Biochemist: The target is a lipoyl-binding domain-containing protein from Bacillales: MFEEMITSPYNGVIQQVLIKEKTRIYEWEPLFLIKSEAGELLSVKMGVSGEIQSLEVQEGDNVVPGMVLAYVKEELVVSACD

The starting binder is a nanobody: ELQLVESGGGLVQAGGSLTVSCAASGSIANLYLMGWSRQAPGKERELVAEITINGRIKYADTVKGRFTISRDNAKNTLYLQMNSLKPEDTAMYYCAALRLGGDGDKVNLYWGQGTQVTVSG

Structure prediction before any mutation:
Amino acid sequence: MFEEMITSPYNGVIQQVLIKEKTRIYEWEPLFLIKSEAGELLSVKMGVSGEIQSLEVQEGDNVVPGMVLAYVKEELVVSACD
Amino acid sequence: ELQLVESGGGLVQAGGSLTVSCAASGSIANLYLMGWSRQAPGKERELVAEITINGRIKYADTVKGRFTISRDNAKNTLYLQMNSLKPEDTAMYYCAALRLGGDGDKVNLYWGQGTQVTVSG
């Protein structure tokens, strides 16, 4: 099992959180909307599917590049050597 | 530019029902998310209900069990059926839609002008 970080690539403000803890996410789904310094609305997406373990931010929070927004774990680990 | 026009608002007695509609100027089939928000005088706008392109639905706790969101892609219309209305549901109800960018992170968020719902006790 692997836990991965979802991090912000942008400076801005969390406009909307589209996910909930303990829910499944799918590759390419928008997870967060961030209002950038330039006024654009930008989505944060993830290239893997998994289950949200924790949310580290809420709507209205300021974010900077590299800031952790959430942790995700793959739902299933099907490969076992034992 | 996608335009959203709400309708169906009005005056209704507490305990009554009302359906509001949101007509889109173009296809809604490829919109990632559509939803309803409301704003009462002197309060912040709050999410009421949303539905994604995949059919996933979310409701605010204050309306769960009483309101039903649905959409009709053939008619490019989003609906909110409101039952068991309370005076606290009095607000301007706004339709919103989120369109994802094709190959980038930029998205577009569209809002309607709103329709007033007034619930009298």
């Amino acid at each position: 099992m692997f836990e991965e970080m979802i991090t912000s690539p942008y400076n801005g403000v969390i406009q909307q959180v589209l996910i909930k803890e303990k829910t499944r996410i799918y590759e390419w789904e928008p997870l967060f909307l961030i209002k950038s310094e330039a006024g654009e609305l930008l989505s944060v997406k993830m290239g893997v599917s998994g289950e949200i373990q924790s949310l580290e931010v809420q709507e209205g929070d300021n974010v900077v590049p590299g800031m952790v927004l959430a942790y995700v774990k793959e739902e299933l680990v099907v490969s076992a050597c034992d | 530019e996608l335009q959203l026009v709400e309708s169906g608002g009005g005056l209704v007695q507490a305990g009554g029902s009302l359906t509001v509609s949101c007509a889109a100027s173009g296809s809604i089939a490829n919109l990632y998310l559509m939803g309803w928000s409301r704003q009462a005088p002197g309060k912040e706008r709050e999410l009421v209900a949303e539905i994604t392109i995949n059919g996933r639905i979310k409701y605010a706790d204050t309306v769960k069990g009483r309101f039903t969101i649905s959409r009709d892609n053939a008619k490019n219309t989003l609906y909110l059926q409101m039952n068991s209305l309370k005076p606290e549901d009095t607000a301007m109800y706004y339709c919103a839609a989120l369109r994802l960018g094709g190959d980038g992170d930029k998205v577009n968020l569209y809002w309607g002008q709103g329709t007033q719902v007034t619930v009298s006790g």

Which part of the target are we looking at?

Structural biologist: Strands carrying Q15, Q16, L33 and E40 through S43, bordered by loops carrying Y10, L18, K20, E29, P30, K45 and E59. Numbering is sequential along each chain, with no antibody scheme. However plausible they sound, all the structures and binding effects here are computed, not measured.

Biochemist: Does L98Y+L109E, in the binder's CDR3, favour or disfavour complex formation?

Structural biologist: It is predicted to disfavour it. Neither this mutant nor the starting nanobody settles into a reliable pose, so contacts cannot explain why. The start remains our baseline.

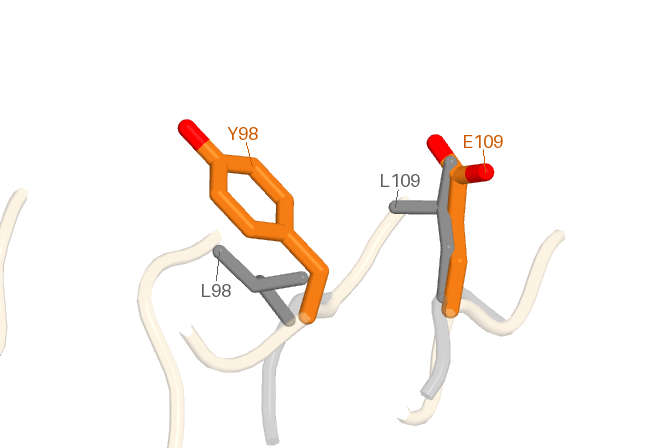
L98Y+L109E, with the old binder laid onto the new pose and no target residue near enough to draw; close-ups show old side chains gray, new ones orange and target residues blue. The close-ups each come from a single predicted structure, whose polar contacts are dashed; the discussion ignores those that don't recur across predictions.

Biochemist: Should L98Y+L100D+L109E go into affinity maturation?

Structural biologist: Yes, predicted binding improves greatly, and this becomes the baseline. A defined pose appears: Y98 hydrogen-bonds to target Q16 and rests against target Q16, L33 and L41, while E109 hydrogen-bonds to target Q15. Only L100D separates this from the previous mutant, yet D100 makes no lasting target contact. Perhaps replacing a greasy side chain with a charged one changes how the loop sits.

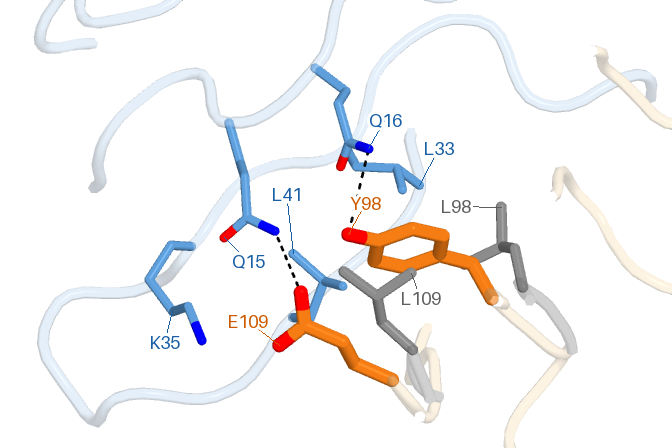
L98Y and L109E with target Q15, Q16, L33, K35 and L41.

Biochemist: Consider N54G+K106R. Does it raise, lower or preserve binding?

Structural biologist: It lowers predicted binding. In CDR2, glycine gives up N54's hydrogen bond to target E29. In CDR3, arginine keeps K106's charge but loses its salt bridge to target E40. The hydrogen bonds from binder K58 to the target's V17 backbone and from E109 to target Q15 also go. Either swap could be responsible.

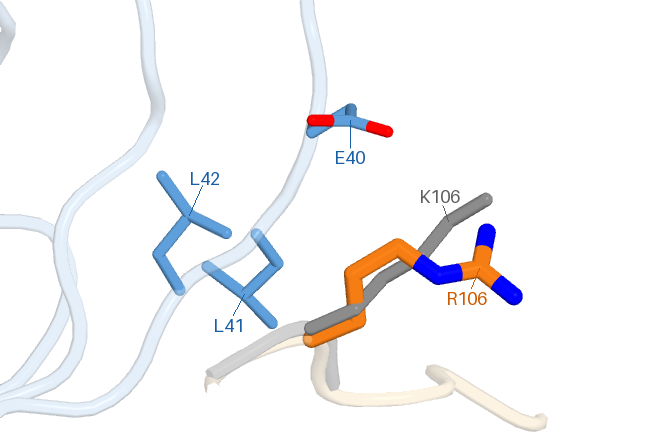
K106R with target E40, L41 and L42.

Biochemist: Would Y32F+G101A bind less well than the baseline, or better?

Structural biologist: Better, as modelled, and both swaps join the baseline. In CDR1, Y32 lies against target P30 and hydrogen-bonds to target K45. Without the hydroxyl, F32 nestles against target L18, P30 and L33, a nonpolar patch that plausibly suits a plain ring. Elsewhere, binder D100 gains a salt bridge to target K45, E50 a hydrogen bond to target Q16, and E109 contact with target L41. Position 101 has no steady contact either way, though an indirect contribution remains possible.

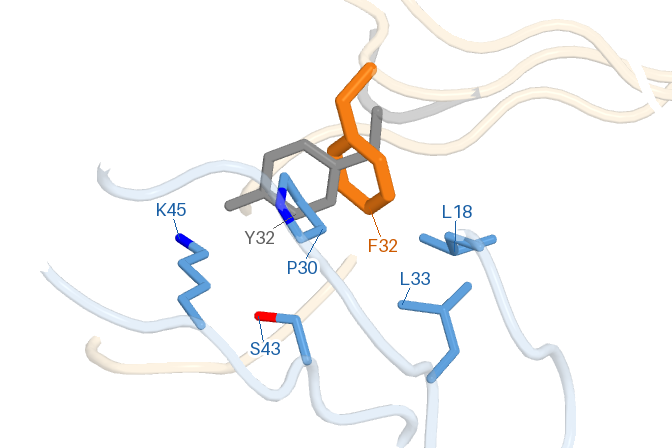
Y32F with target L18, P30, L33, S43 and K45.

Biochemist: Does I57Q+Y98L+D105F leave binding intact?

Structural biologist: No, it is predicted to impair it severely. Position 57 loses its backbone hydrogen bond to target K20, and L98 reaches only target L41. F105 keeps the backbone bonds to target S43, but trades D105's hydrogen bond and packing with target Y10 for contact with target L42. Binder K58 and E109 lose hydrogen bonds too, so the damage is widespread.

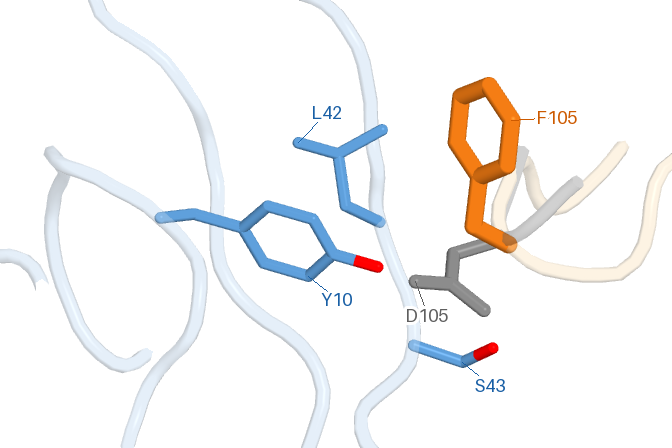
D105F with target Y10, L42 and S43.

Biochemist: How does F32L+D105I affect the bound state?

Structural biologist: The modelled complex is strongly destabilised. L32 only grazes target P30, where phenylalanine covers the whole patch. I105 still touches target Y10 and holds target S43 through its backbone, but its side chain cannot hydrogen-bond. Both losses may matter.

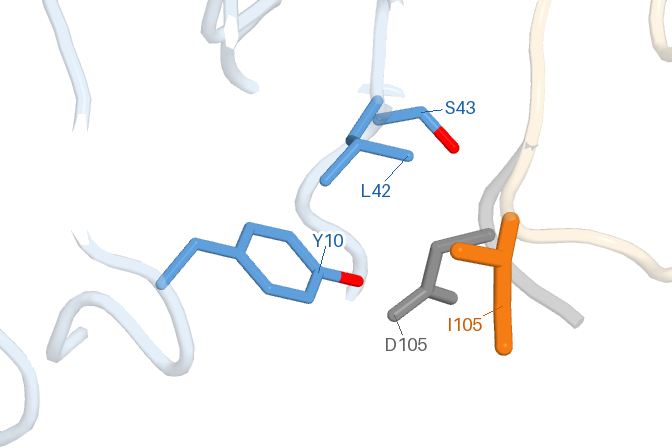
D105I with target Y10, L42 and S43.

Biochemist: Is complex formation favoured or disfavoured by Y98N+D105N+E109T?

Structural biologist: Heavily disfavoured, in the prediction. N105 preserves the aspartate's contacts, so suspicion falls on the other swaps. The small N98 scarcely reaches target Q16, L33 and L41, and T109 loses the hydrogen bond to target Q15. Polarity without reach seems insufficient.

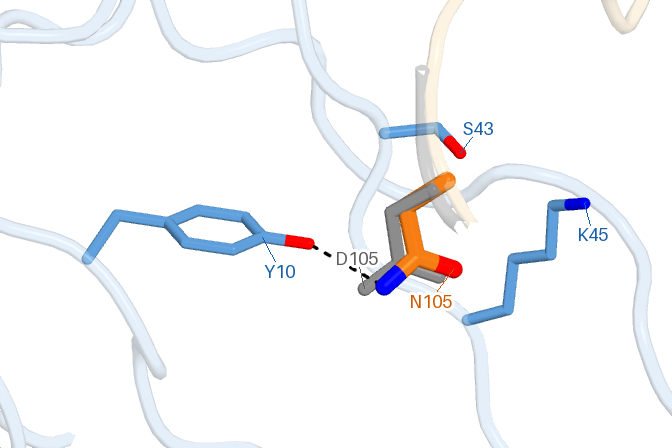
D105N with target Y10, S43 and K45.

Biochemist: Does F32L+E50Y+V107P belong in a maturation round?

Structural biologist: No, expected binding falls sharply, and no dependable pose remains. In the baseline, V107 pairs backbone to backbone with target L41. Proline lacks an amide hydrogen and could disrupt that pairing, but the mutant also removes F32's ring and the E50 carboxylate that bonds to target Q16, so the cause is uncertain.

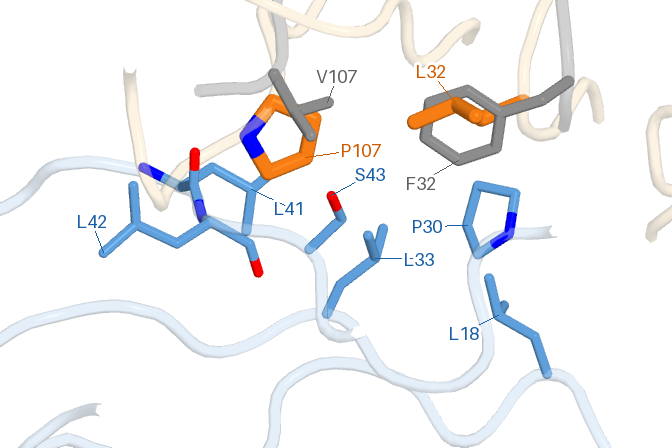
F32L and V107P, laid onto the earlier design's pose, with target L18, P30, L33 and L41 through S43.

Biochemist: Take R56K+I57G, in CDR2. Does binding rise, fall or hold?

Structural biologist: It is computed to fall. K56 retains the salt bridge to target E29 but loses arginine's hydrogen bonds to the backbone of target L18 and R24, suggesting that the branched guanidinium supplies more than charge. G57 lets go of target K20, and binder F32 slips off target L18.

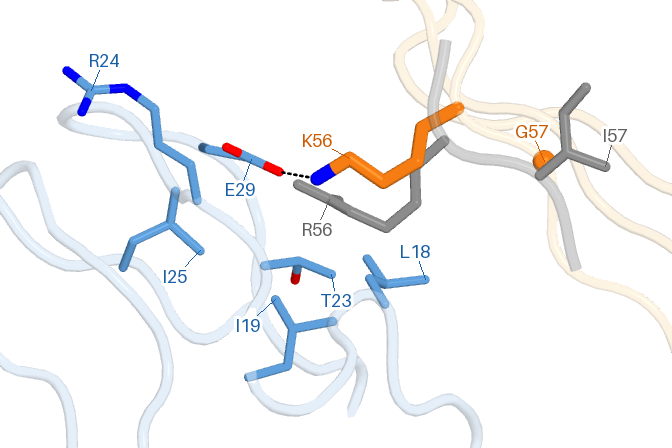
R56K+I57G with target L18, I19, T23, R24, I25 and E29.

Biochemist: Would L33F+R56G+K58I bind less well than the baseline, or better?

Structural biologist: Much less well, by prediction. The binder's F33 extends its contact from target L18 to target Q16 and L33, but neighbouring F32 loses target L18 and L33, as though the rings compete. G56 loses all of arginine's contacts. I58 lies along target L18, I19 and K20, at the cost of lysine's bond to the target's V17 backbone and salt bridge to target E59. The added packing apparently cannot compensate.

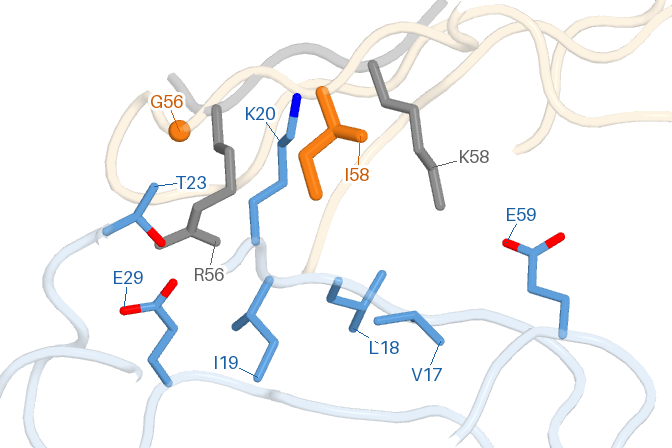
K58I and R56G with target V17 through K20, T23, E29 and E59.

Biochemist: Is binding intact with F32V+E50S+E109Q?

Structural biologist: No, modelled binding is badly impaired. V32 touches only target P30, and S50 seems too short to bond to target Q16. Q109 loses the hydrogen bond to target Q15 despite matching glutamate's length, hinting that the carboxylate matters. Binder R56 gains contacts with target I19 and T23, without rescuing the mutant.

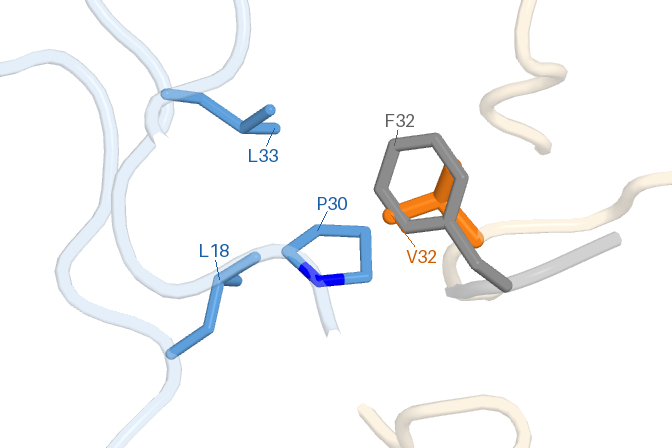
F32V with target L18, P30 and L33.

Biochemist: What does I57T+Y98F do to the bound state?

Structural biologist: It destabilises the predicted complex. F98 still sits against target L33 and L41, but has no hydroxyl for target Q16. T57 also loses the backbone bond to target K20, so the hydroxyl's own worth is unresolved.

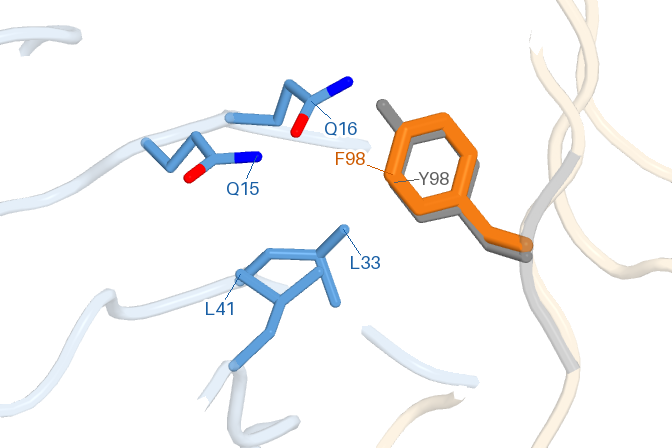
Y98F with target Q15, Q16, L33 and L41.

Biochemist: Does R56N+D105S+V107T favour or disfavour the complex?

Structural biologist: It is predicted to disfavour it strongly, leaving no trustworthy pose to inspect. Judging from the baseline, shorter side chains at 56 and 105 may miss target E29 and Y10, while threonine brings a hydroxyl to where V107 meets target L41.

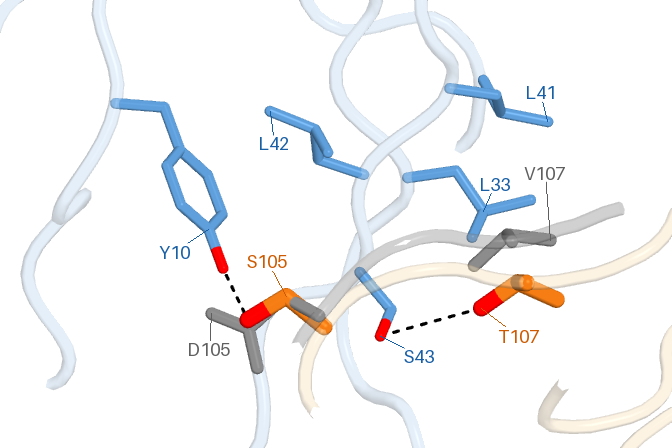
D105S and V107T with target Y10, L33, L41, L42 and S43.

Biochemist: Should Y98W+D100P+A101G be taken into maturation?

Structural biologist: No, it greatly undermines computed binding. W98 leans on target Q16 and L33 but loses tyrosine's hydrogen bond and its contact with target L41. P100 forfeits the salt bridge to target K45, which binder D105 picks up. G101, like alanine, makes no steady contact, although proline and glycine together might reshape the loop.

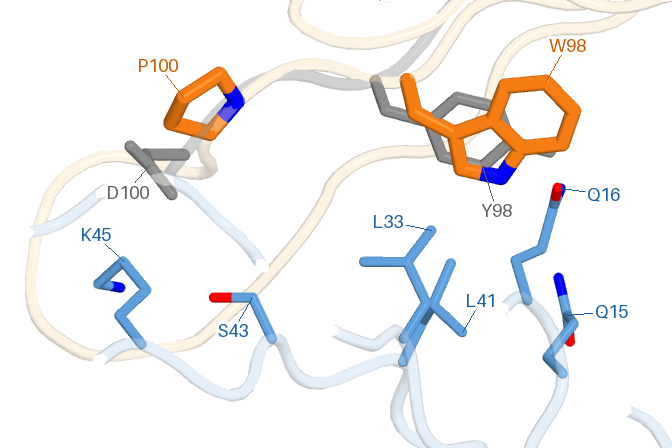
Y98W and D100P with target Q15, Q16, L33, L41, S43 and K45.

Biochemist: Consider T52V+K106R. Is binding raised, lowered or preserved?

Structural biologist: Lowered, as modelled. T52 only brushes target L18, and V52 has no stable contact; binder F32 also loses target L18. R106 stays against target L42 but again fails to bridge to target E40. Lysine's geometry seems to fit better here, though neither mutant isolates that swap.

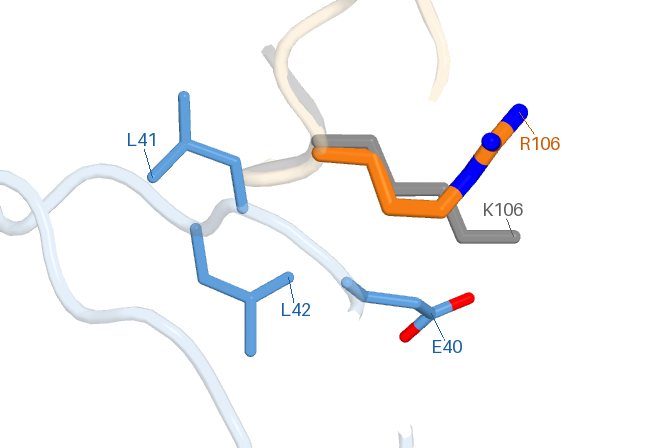
K106R with target E40, L41 and L42.

Biochemist: Would I57A+D100Q+E109N bind less well than the baseline, or better?

Structural biologist: It is expected to bind far less well. A57 keeps the backbone bond to target K20, which points toward the lost acids. Q100 exchanges the salt bridge with target K45 for a hydrogen bond to target S43, and N109 loses target Q15 and most contact with target L41. Binder G104 and D105 engage target K45 instead, apparently without making up the loss.

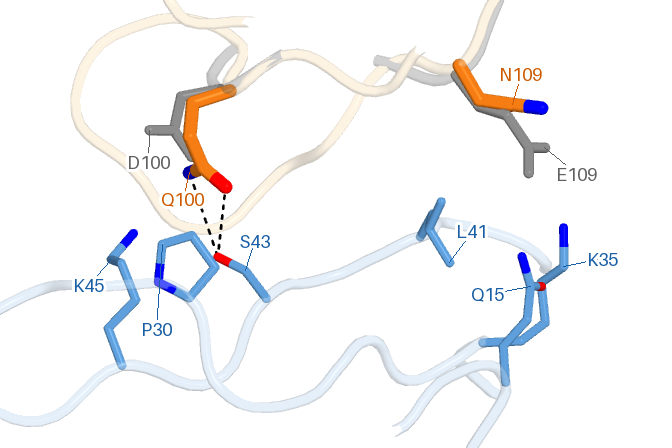
D100Q and E109N with target Q15, P30, K35, L41, S43 and K45.

Biochemist: Does Y98L+E109L leave binding intact?

Structural biologist: No, restoring these starting leucines weakens predicted binding greatly. The hydrogen bonds to target Q16 and Q15 vanish, L98 holds only target L33, and L109 hardly meets target L41. Binder F32 also loses target L18 and L33. So Y98 and E109, taken as a pair, matter even with D100 present.

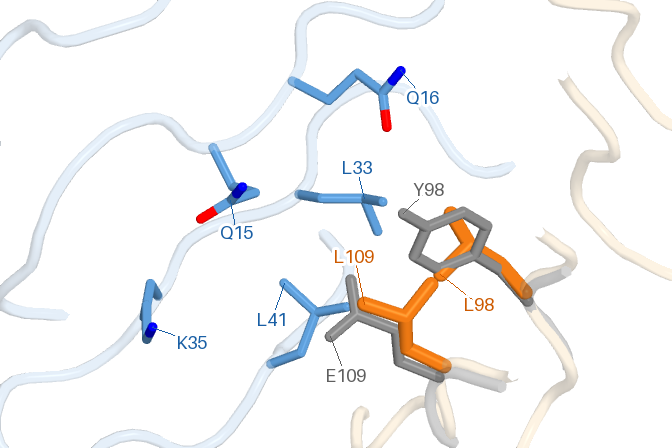
Y98L+E109L with target Q15, Q16, L33, K35 and L41.

Biochemist: Which design comes out best overall?

Structural biologist: The one carrying Y32F+L98Y+L100D+G101A+L109E. It is predicted to bind far better than the start, with moderate confidence in its interface. Its sequence is: ELQLVESGGGLVQAGGSLTVSCAASGSIANLFLMGWSRQAPGKERELVAEITINGRIKYADTVKGRFTISRDNAKNTLYLQMNSLKPEDTAMYYCAAYRDAGDGDKVNEYWGQGTQVTVSG

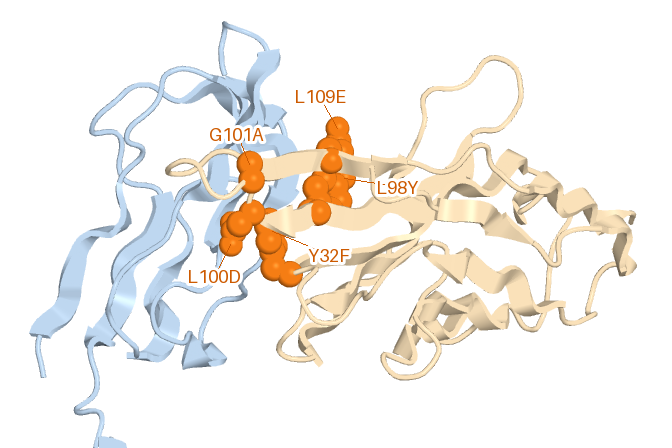
The whole final complex, with the target pale blue, the binder pale orange and side chains that differ from the start as orange spheres.

Biochemist: What does this target want from a binder?

Structural biologist: The predictions favour aromatic rings on its nonpolar surface, surrounded by well-placed polar groups. On the binder, that means phenylalanine at 32 for target L18, P30 and L33, and tyrosine at 98 to cover target L33 and L41 while bonding to Q16. Glutamates at 50 and 109 reach target Q16 and Q15, and aspartate at 100 pairs with target K45.

In CDR3, binder positions 105 and 107 pair through their backbones with target S43 and L41. Aspartate at 105 also bonds to target Y10, as asparagine can, lysine at 106 bridges to target E40, and valine at 107 adds packing. In CDR2, N54 and R56 meet target E29, K58 meets target E59, and both basic residues grip the target's backbone, while I57's backbone holds target K20.

The predictions discourage shrinking either ring, trading those polar contacts for hydrophobic bulk, putting proline at 100 or 107, and treating lysine and arginine as interchangeable. Because the swaps come in groups, these single-position preferences remain inferences.